The target is a DUF3253 domain-containing protein from a Planctomycetota bacterium.

Target sequence: MEHESASNNDIRDEIFRLLMGMKPGESICPSDVARGFGSKWRQLMTHVREVVTDMARDGAIEVTLRGELIDVEEVDLESIRGPLRIRLAQKPSDSH

Starting nanobody (both chains numbered sequentially, with no antibody scheme): EVQLVESGGGLVQAGGSLRLSCVASGITIEDSLLAWYRQPPGNERDWVATIFKETAVYADSVKGRFTVSRDNAKNTLYLQMNSLEPEDTATYYCWDYTNGIWGQGTLVTVSS

The predicted pose of the binder on its target:
């Protein structure tokens, strides 16, 4: 198992697997996702945040910081060092 | 163009059964996180069920009565609804979290 070779699809699948096992509206942190890939999970954190950004752009998930929704079109998640949370989109609306 | 189209809705008596279909085109749903939502008249959309790979989870209100499934060869998501109640009356939508797209909806009316 190669820590740094986890694909975008592998990470996305793990995000979905974790989130669907929770009640709608419940959230996880990005490190929960990375830990699914082994003991060197910290090395995967940048890649996880990139996939999270893509999924949020697509409308699949929402990212919050201290309870406030993050607009990934305006904020780079790599620049944020706070306790990010990820959840399935609670009110999937028309994409604009 | 990516599209989801629901069908199978209609009028059914309480206690009856109905099977909804959601056919996808322009994408392959095999690896998608898919859900059914419903919107009762005058209300917000409510989550019904979610399926990913071989695993499904359900809202408490439909557990034991509804079953979500899919046929990857037909690129179709299904919702089997049994023991229907008037409170199940709603427009039912399929949602593809992976691709960020809603279906157009199919109306289910359950008469008492």
């Amino acid at each position: 198992m190669e820590h740094e070779s986890a694909s975008n699809n592998d990470i996305r699948d793990e995000i979905f697997r974790l989130l669907m096992g929770m009640k709608p509206g419940e959230s996880i942190c990005p490190s929960d996702v990375a830990r699914g890939f082994g003991s060197k999970w910290r090395q995967l954190m940048t890649h996880v945040r990139e996939v999270v950004t893509d999924m949020a752009r697509d409308g699949a998930i929402e990212v919050t910081l201290r309870g406030e929704l993050i607009d990934v079109e305006e904020v780079d998640l790599e620049s944020i060092r706070g306790p990010l949370r990820i959840r399935l989109a609670q009110k999937p609306s028309d994409s604009h | 163009e990516v599209q989801l189209v629901e069908s199978g809705g209609g009028l059914v008596q309480a206690g009856g059964s109905l099977r909804l279909s959601c056919v996808a085109s322009g994408i392959t749903i095999e690896d998608s996180l898919l859900a059914w939502y419903r919107q009762p008249p005058g209300n917000e959309r409510d989550w019904v069920a979610t399926i990913f790979k071989e695993t499904a989870v359900y809202a408490d209100s439909v557990k034991g009565r509804f079953t979500v499934s899919r046929d990857n060869a037909k690129n179709t998501l299904y919702l089997q609804m049994n023991s229907l109640e008037p409170e199940d009356t709603a427009t039912y939508y399929c949602w593809d979290y992976t691709n960020g797209i809603w279906g157009q909806g199919t109306l289910v009316t359950v008469s008492s």

All structures and outcomes below were computed, and none was confirmed by experiment.

## Round 1: position 33

L to P at position 33, in CDR1, was disfavored by the calculation. The binder's L33 had rested against the target's F16, M20 and L88, whereas proline reached only F16. Its short ring probably left part of this hydrophobic patch uncovered, so the starting design remained the parent.

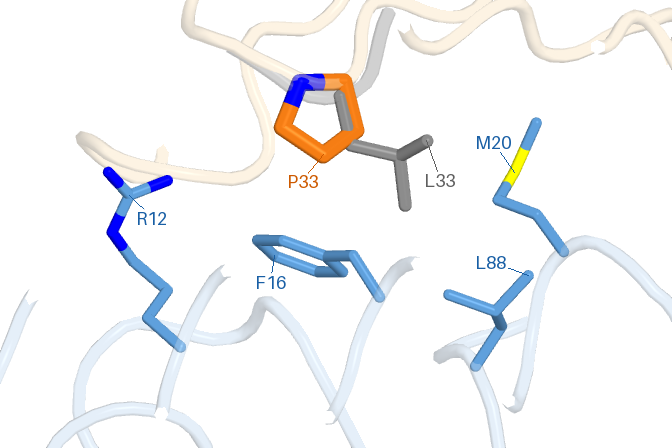
L33P near target R12, F16, M20 and L88, with the old side chain in gray, the new one in orange and target residues in blue. In every panel, a dashed line is a polar contact in that particular model; the text counts only contacts that most of the models share.

## Round 2: positions 52 and 57

F to W at position 52 and V to I at position 57, both in CDR2, were together expected to enhance affinity. W52 met the same target helix residues as phenylalanine had (D13, F16 and M20), while I57 turned a glancing contact with M20 into a steady one. Extra nonpolar surface from either swap could explain the gain. Both were carried into the new parent.

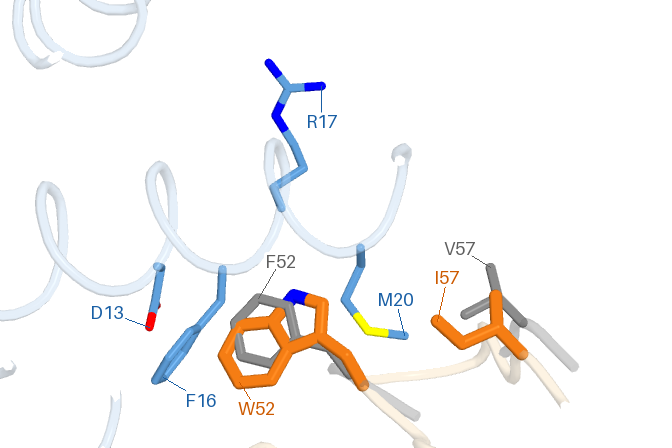
F52W and V57I with target D13, F16, R17 and M20.

## Round 3: position 31

D to W at position 31, in CDR1, left the ranking about the same. The aspartate had no consistent contact with the target, and even tryptophan only grazed the target's R12. The position seemed too peripheral for bulk to help, and the parent was kept.

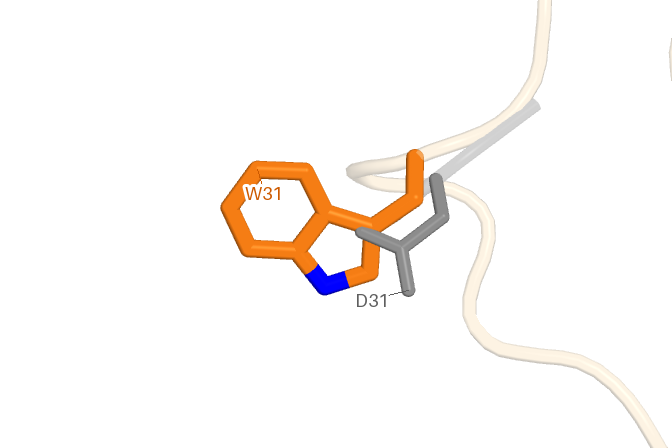
D31W, with no target residue close enough to be drawn.

## Round 4: positions 33 and 100

L to E at position 33, with G to F at position 100 in CDR3, was expected to give a much weaker binder. The variant could not be placed reliably on the target. In the parent, L33 lay against the target's F16 and M20, and G100 skimmed D58 and S95. Burying a charge in that hydrophobic patch was a plausible cost, though the phenylalanine may also have contributed. Both swaps were dropped.

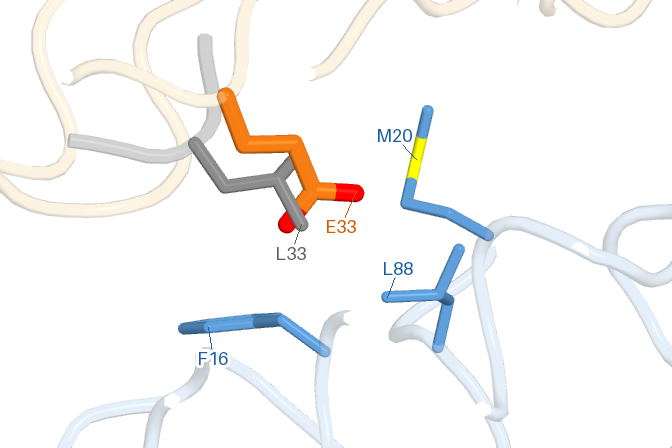
L33E with target F16, M20 and L88.

## Round 5: position 95

W to L at position 95, in CDR3, ranked far lower and was discarded. The tryptophan had sat against the target's P92, but with leucine no dependable binding arrangement emerged. Aromatic faces stack well on proline rings, and a smaller, branched side chain probably could not supply that support.

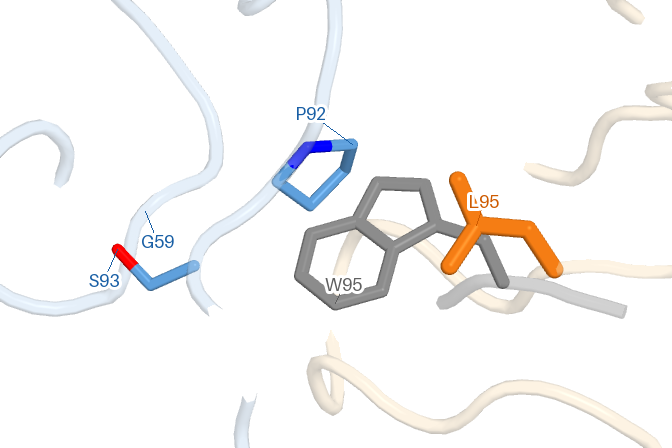
W95L with target G59, P92 and S93.

## Round 6: position 52

W to I at position 52 was computed to be strongly unfavorable, so the parent stayed. W52 had spanned the target's D13, F16 and M20, while the variant's placement was too uncertain to assign contacts. This stretch of helix appeared to need a broad, flat side chain, beyond simple hydrophobicity.

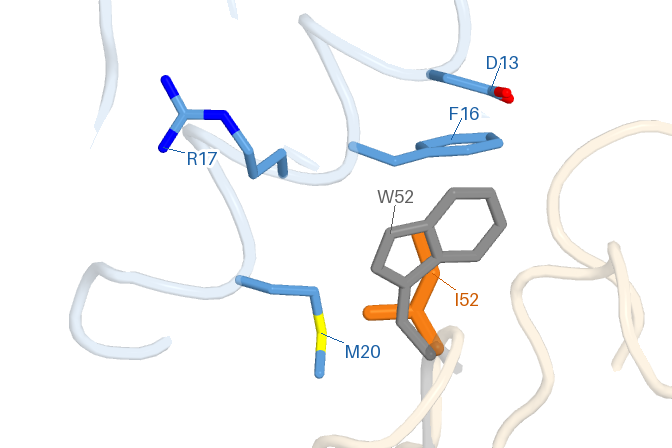
W52I laid onto the parent's pose, with target D13, F16, R17 and M20.

## Round 7: positions 52 and 97

W to M at position 52, with Y to S at position 97 in CDR3, was expected to reduce affinity. The binder took up a different pose. M52 touched the target's R17 and M20, giving up D13 and F16. Y97 had covered the target's F16, A60 and L88, whereas S97 lay against D13 and hydrogen-bonded to R17. Removing both aromatics probably loosened the original arrangement, and the pair was not kept.

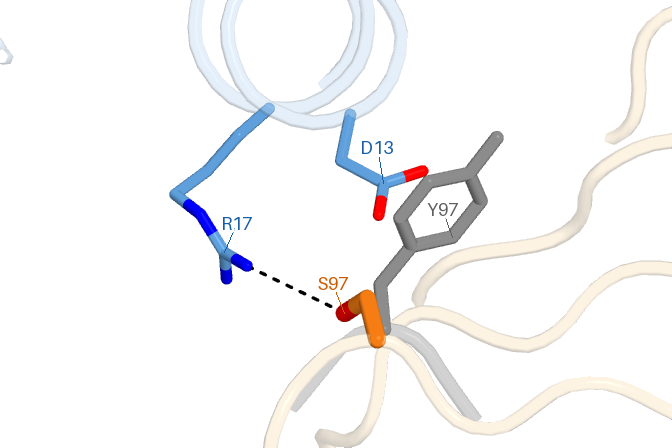
Y97S with target D13 and R17, the old binder laid onto the new pose.

## Round 8: position 97

Y to T at position 97, made alone, ranked lower than the parent and was set aside. Threonine retained the target's A60 but fell short of F16 and L88. Elsewhere, the binder's R45 lost its salt bridge to the target's D94, and the binder's W102 lost its hydrogen bond to the backbone of S93. The tyrosine ring may therefore have steadied the wider interface as well as filling its own site.

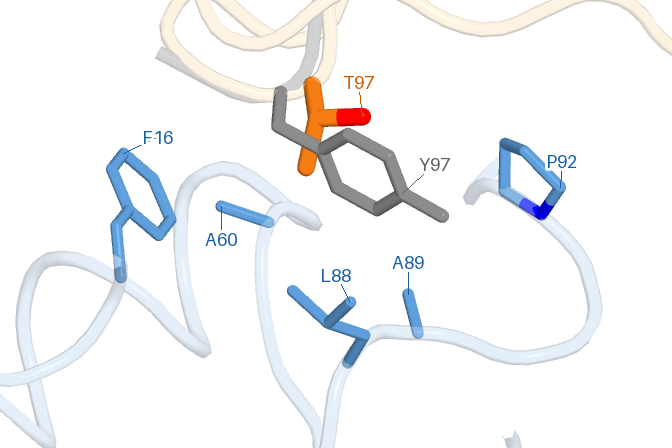
Y97T with target F16, A60, L88, A89 and P92.

## Round 9: positions 95 and 97

W to Y at position 95 and Y to M at position 97 were jointly disfavored by the calculation. Y95 still met the target's P92, but M97 only brushed A60 and A89, without tyrosine's hold on F16 and L88. The same R45 and W102 interactions vanished as in round 8. That resemblance pointed toward position 97, although Y95 was never tested alone. The parent was unchanged.

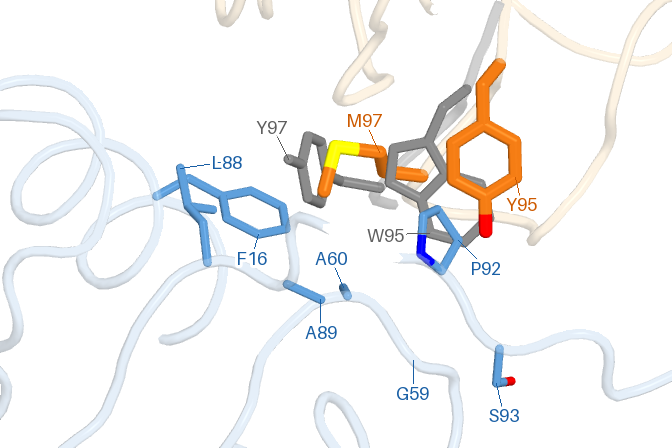
Y97M and W95Y with target F16, G59, A60, L88, A89, P92 and S93.

## Round 10: position 50

T to V at position 50, in CDR2, was computed to be roughly neutral. The two similarly shaped residues both touched the target's M20, suggesting that the hydroxyl mattered little. The binder's W102 lost its hydrogen bond to the target's S93 backbone without an evident penalty. Threonine stayed.

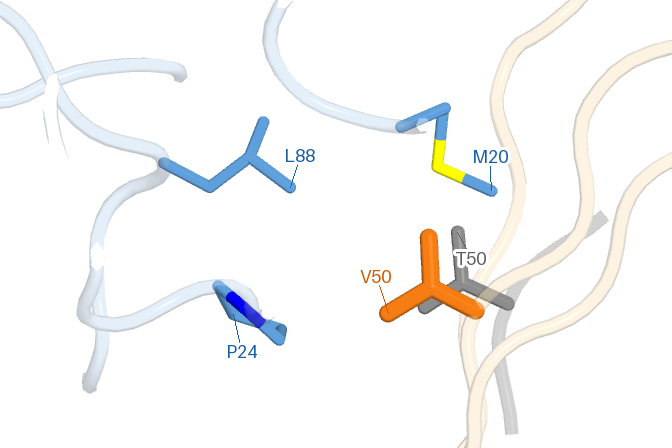
T50V with target M20, P24 and L88.

## Round 11: position 100

G to L at position 100 was expected to make a stronger binder. Glycine had made only faint contact with the target's D58 and S95, whereas leucine settled against D58 and A60. The binder's Y97 also gained contact with the target's P92. The added side chain probably filled unused space and may have steadied CDR3. This variant became the parent.

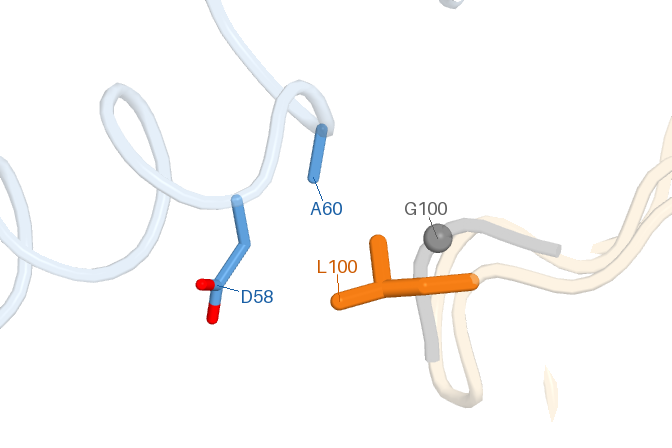
G100L with target D58 and A60.

## Round 12: positions 52 and 98

W to F at position 52, with T to M at position 98 in CDR3, ranked far lower. Locally little looked amiss: F52 kept the target's D13, F16 and M20, and M98 met R12 and F16 more firmly than threonine had. However, the binder's L33 lost the target's L88, I57 lost P24, and Y97 lost F16. The longer methionine may have nudged the binder out of place, but its effect could not be separated from the smaller ring at 52. Neither swap was kept.

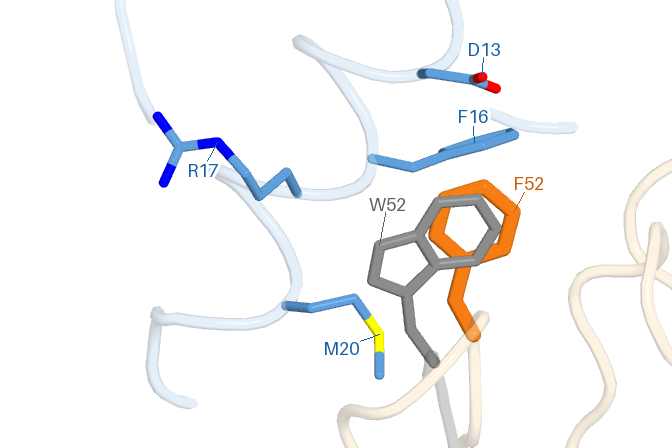
W52F with target D13, F16, R17 and M20.

## Round 13: position 100

L to I at position 100 was favored by the calculation and gave the next parent. Isoleucine kept leucine's contacts with the target's D58 and A60, and the binder's T98 now sat firmly against the target's R12. Branching closer to the backbone may have shaped CDR3 to suit that neighboring contact.

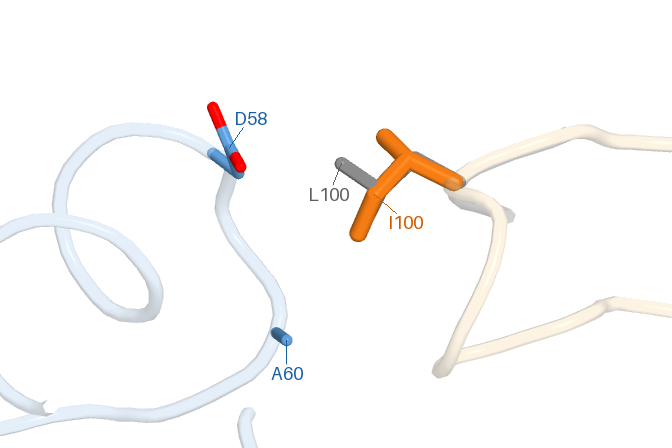
L100I with target D58 and A60.

## Round 14: position 33

L to F at position 33 was expected to reduce affinity sharply and was dropped. Phenylalanine still touched the target's F16, M20 and L88. However, the binder's Y37 lost its hydrogen bond to the target's Q90 backbone, R45 lost its salt bridge to D94, and T98 came away from R12. The ring was probably too bulky to let the surrounding surfaces close together.

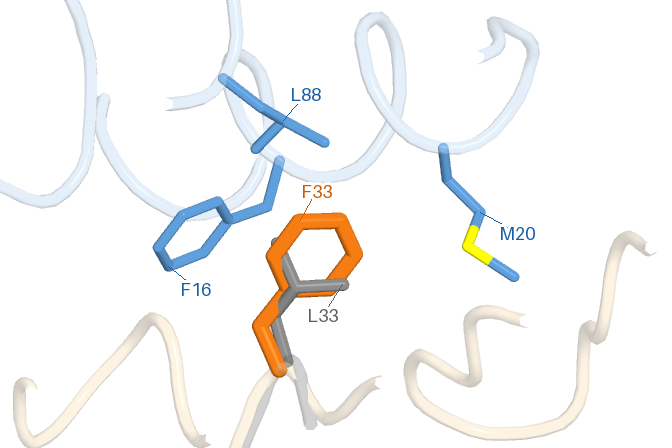
L33F with target F16, M20 and L88.

## Round 15: position 98

T to A at position 98 was computed to be highly unfavorable, leaving the parent in place. Alanine scarcely reached the target's R12, on which threonine had rested. The binder's L33 also lost the target's L88, and Y97 lost a hydrogen bond to the A89 backbone. These wider losses suggested that threonine helped seat CDR3.

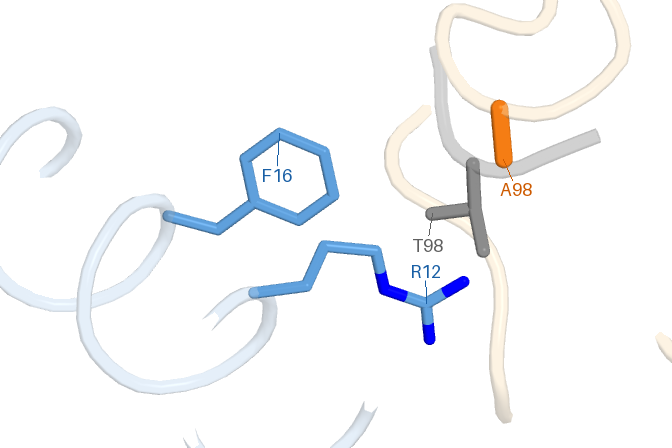
T98A with target R12 and F16.

## Round 16: position 33

V's turn came with L to V at position 33, which ranked far lower and was not adopted. Like proline, valine reached the target's F16 but missed M20 and L88. The binder's W52 traded the target's D13 for R17, while the R45 salt bridge to D94 and the T98 contact with R12 disappeared. With shorter and bulkier replacements both disfavored, leucine appeared to fit this site closely.

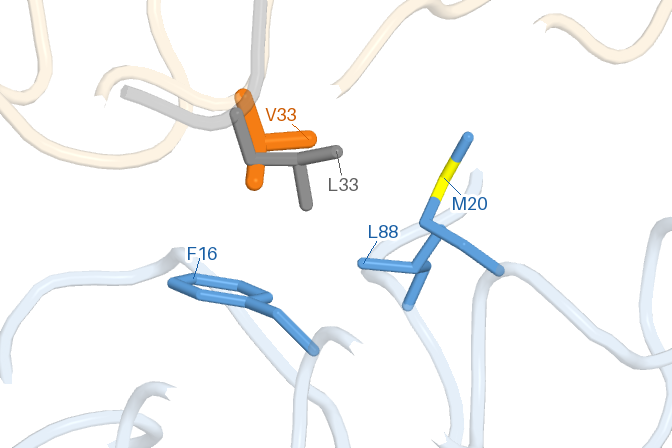
L33V with target F16, M20 and L88.

## Round 17: positions 50 and 51

T to L at position 50 and I to P at position 51, both in CDR2, were expected to yield a far weaker binder. T50 had lain against the target's M20, with I51 just grazing it, and the variant had no trustworthy placement. Leucine may have crowded M20, or proline may have distorted the binder's backbone. The parent kept both original residues.

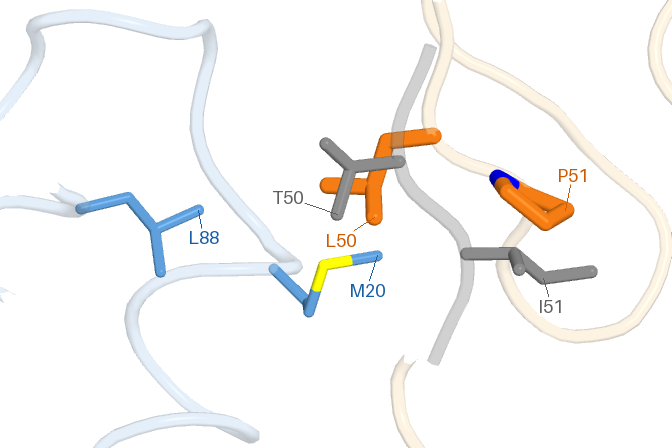
T50L and I51P with target M20 and L88.

## Round 18: position 56

A to I at position 56, in CDR2, made no appreciable difference to the ranking. Alanine had lightly touched the target's M20, and isoleucine made no lasting contact at all. The extra bulk apparently went unused, so alanine was retained.

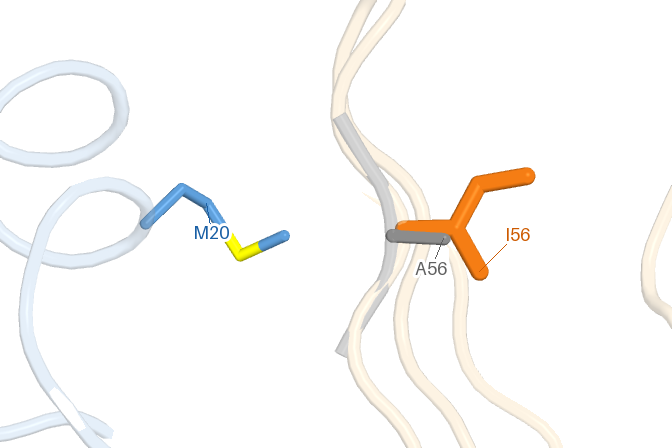
A56I with target M20.

## The final design and what the predictions favored

The best design came from round 13 and carried F to W at position 52, V to I at position 57 and G to I at position 100. It ranked far higher than the start, with a confidently predicted interface.

Final sequence: EVQLVESGGGLVQAGGSLRLSCVASGITIEDSLLAWYRQPPGNERDWVATIWKETAIYADSVKGRFTVSRDNAKNTLYLQMNSLEPEDTATYYCWDYTNIIWGQGTLVTVSS

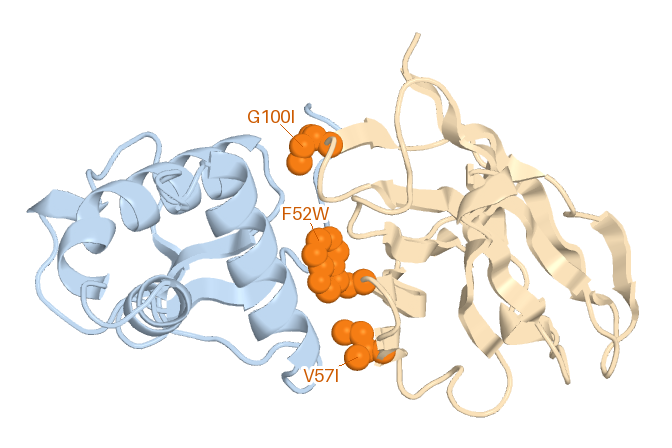
The final complex, with the target in pale blue, the binder in pale orange and side chains that differ from the start as orange spheres.

The predictions favored close-fitting, largely nonpolar coverage of the target's F16, M20 and L88. On the binder, that meant leucine at 33, a broad aromatic at 52, and tyrosine at 97, which also reached the target's A60, A89 and P92. The binder's T50, T55 and I57 surrounded M20, with valine tolerated at 50, while W47 and I57 met the target's P24.

In CDR3, the calculation preferred tryptophan at 95 against the target's P92, threonine at 98 against R12, and a branched hydrophobic residue at 100 against D58 and A60, with isoleucine ahead of leucine. The binder's framework added polar links to the target's loop, none tested by a direct swap: Y37 to the Q90 backbone, E44 to K91, R45 to D94, and W102 to the S93 backbone and D94.

The predictions argued against resizing L33, replacing the aromatics at 52, 95 or 97 with nonaromatic residues, or trimming T98. Charge at 33 and proline at 51 were suspect, though seen only in paired swaps, and bulk at 31 or 56 brought no gain. Added size was favored where it appeared to fill free space while preserving the surrounding contacts.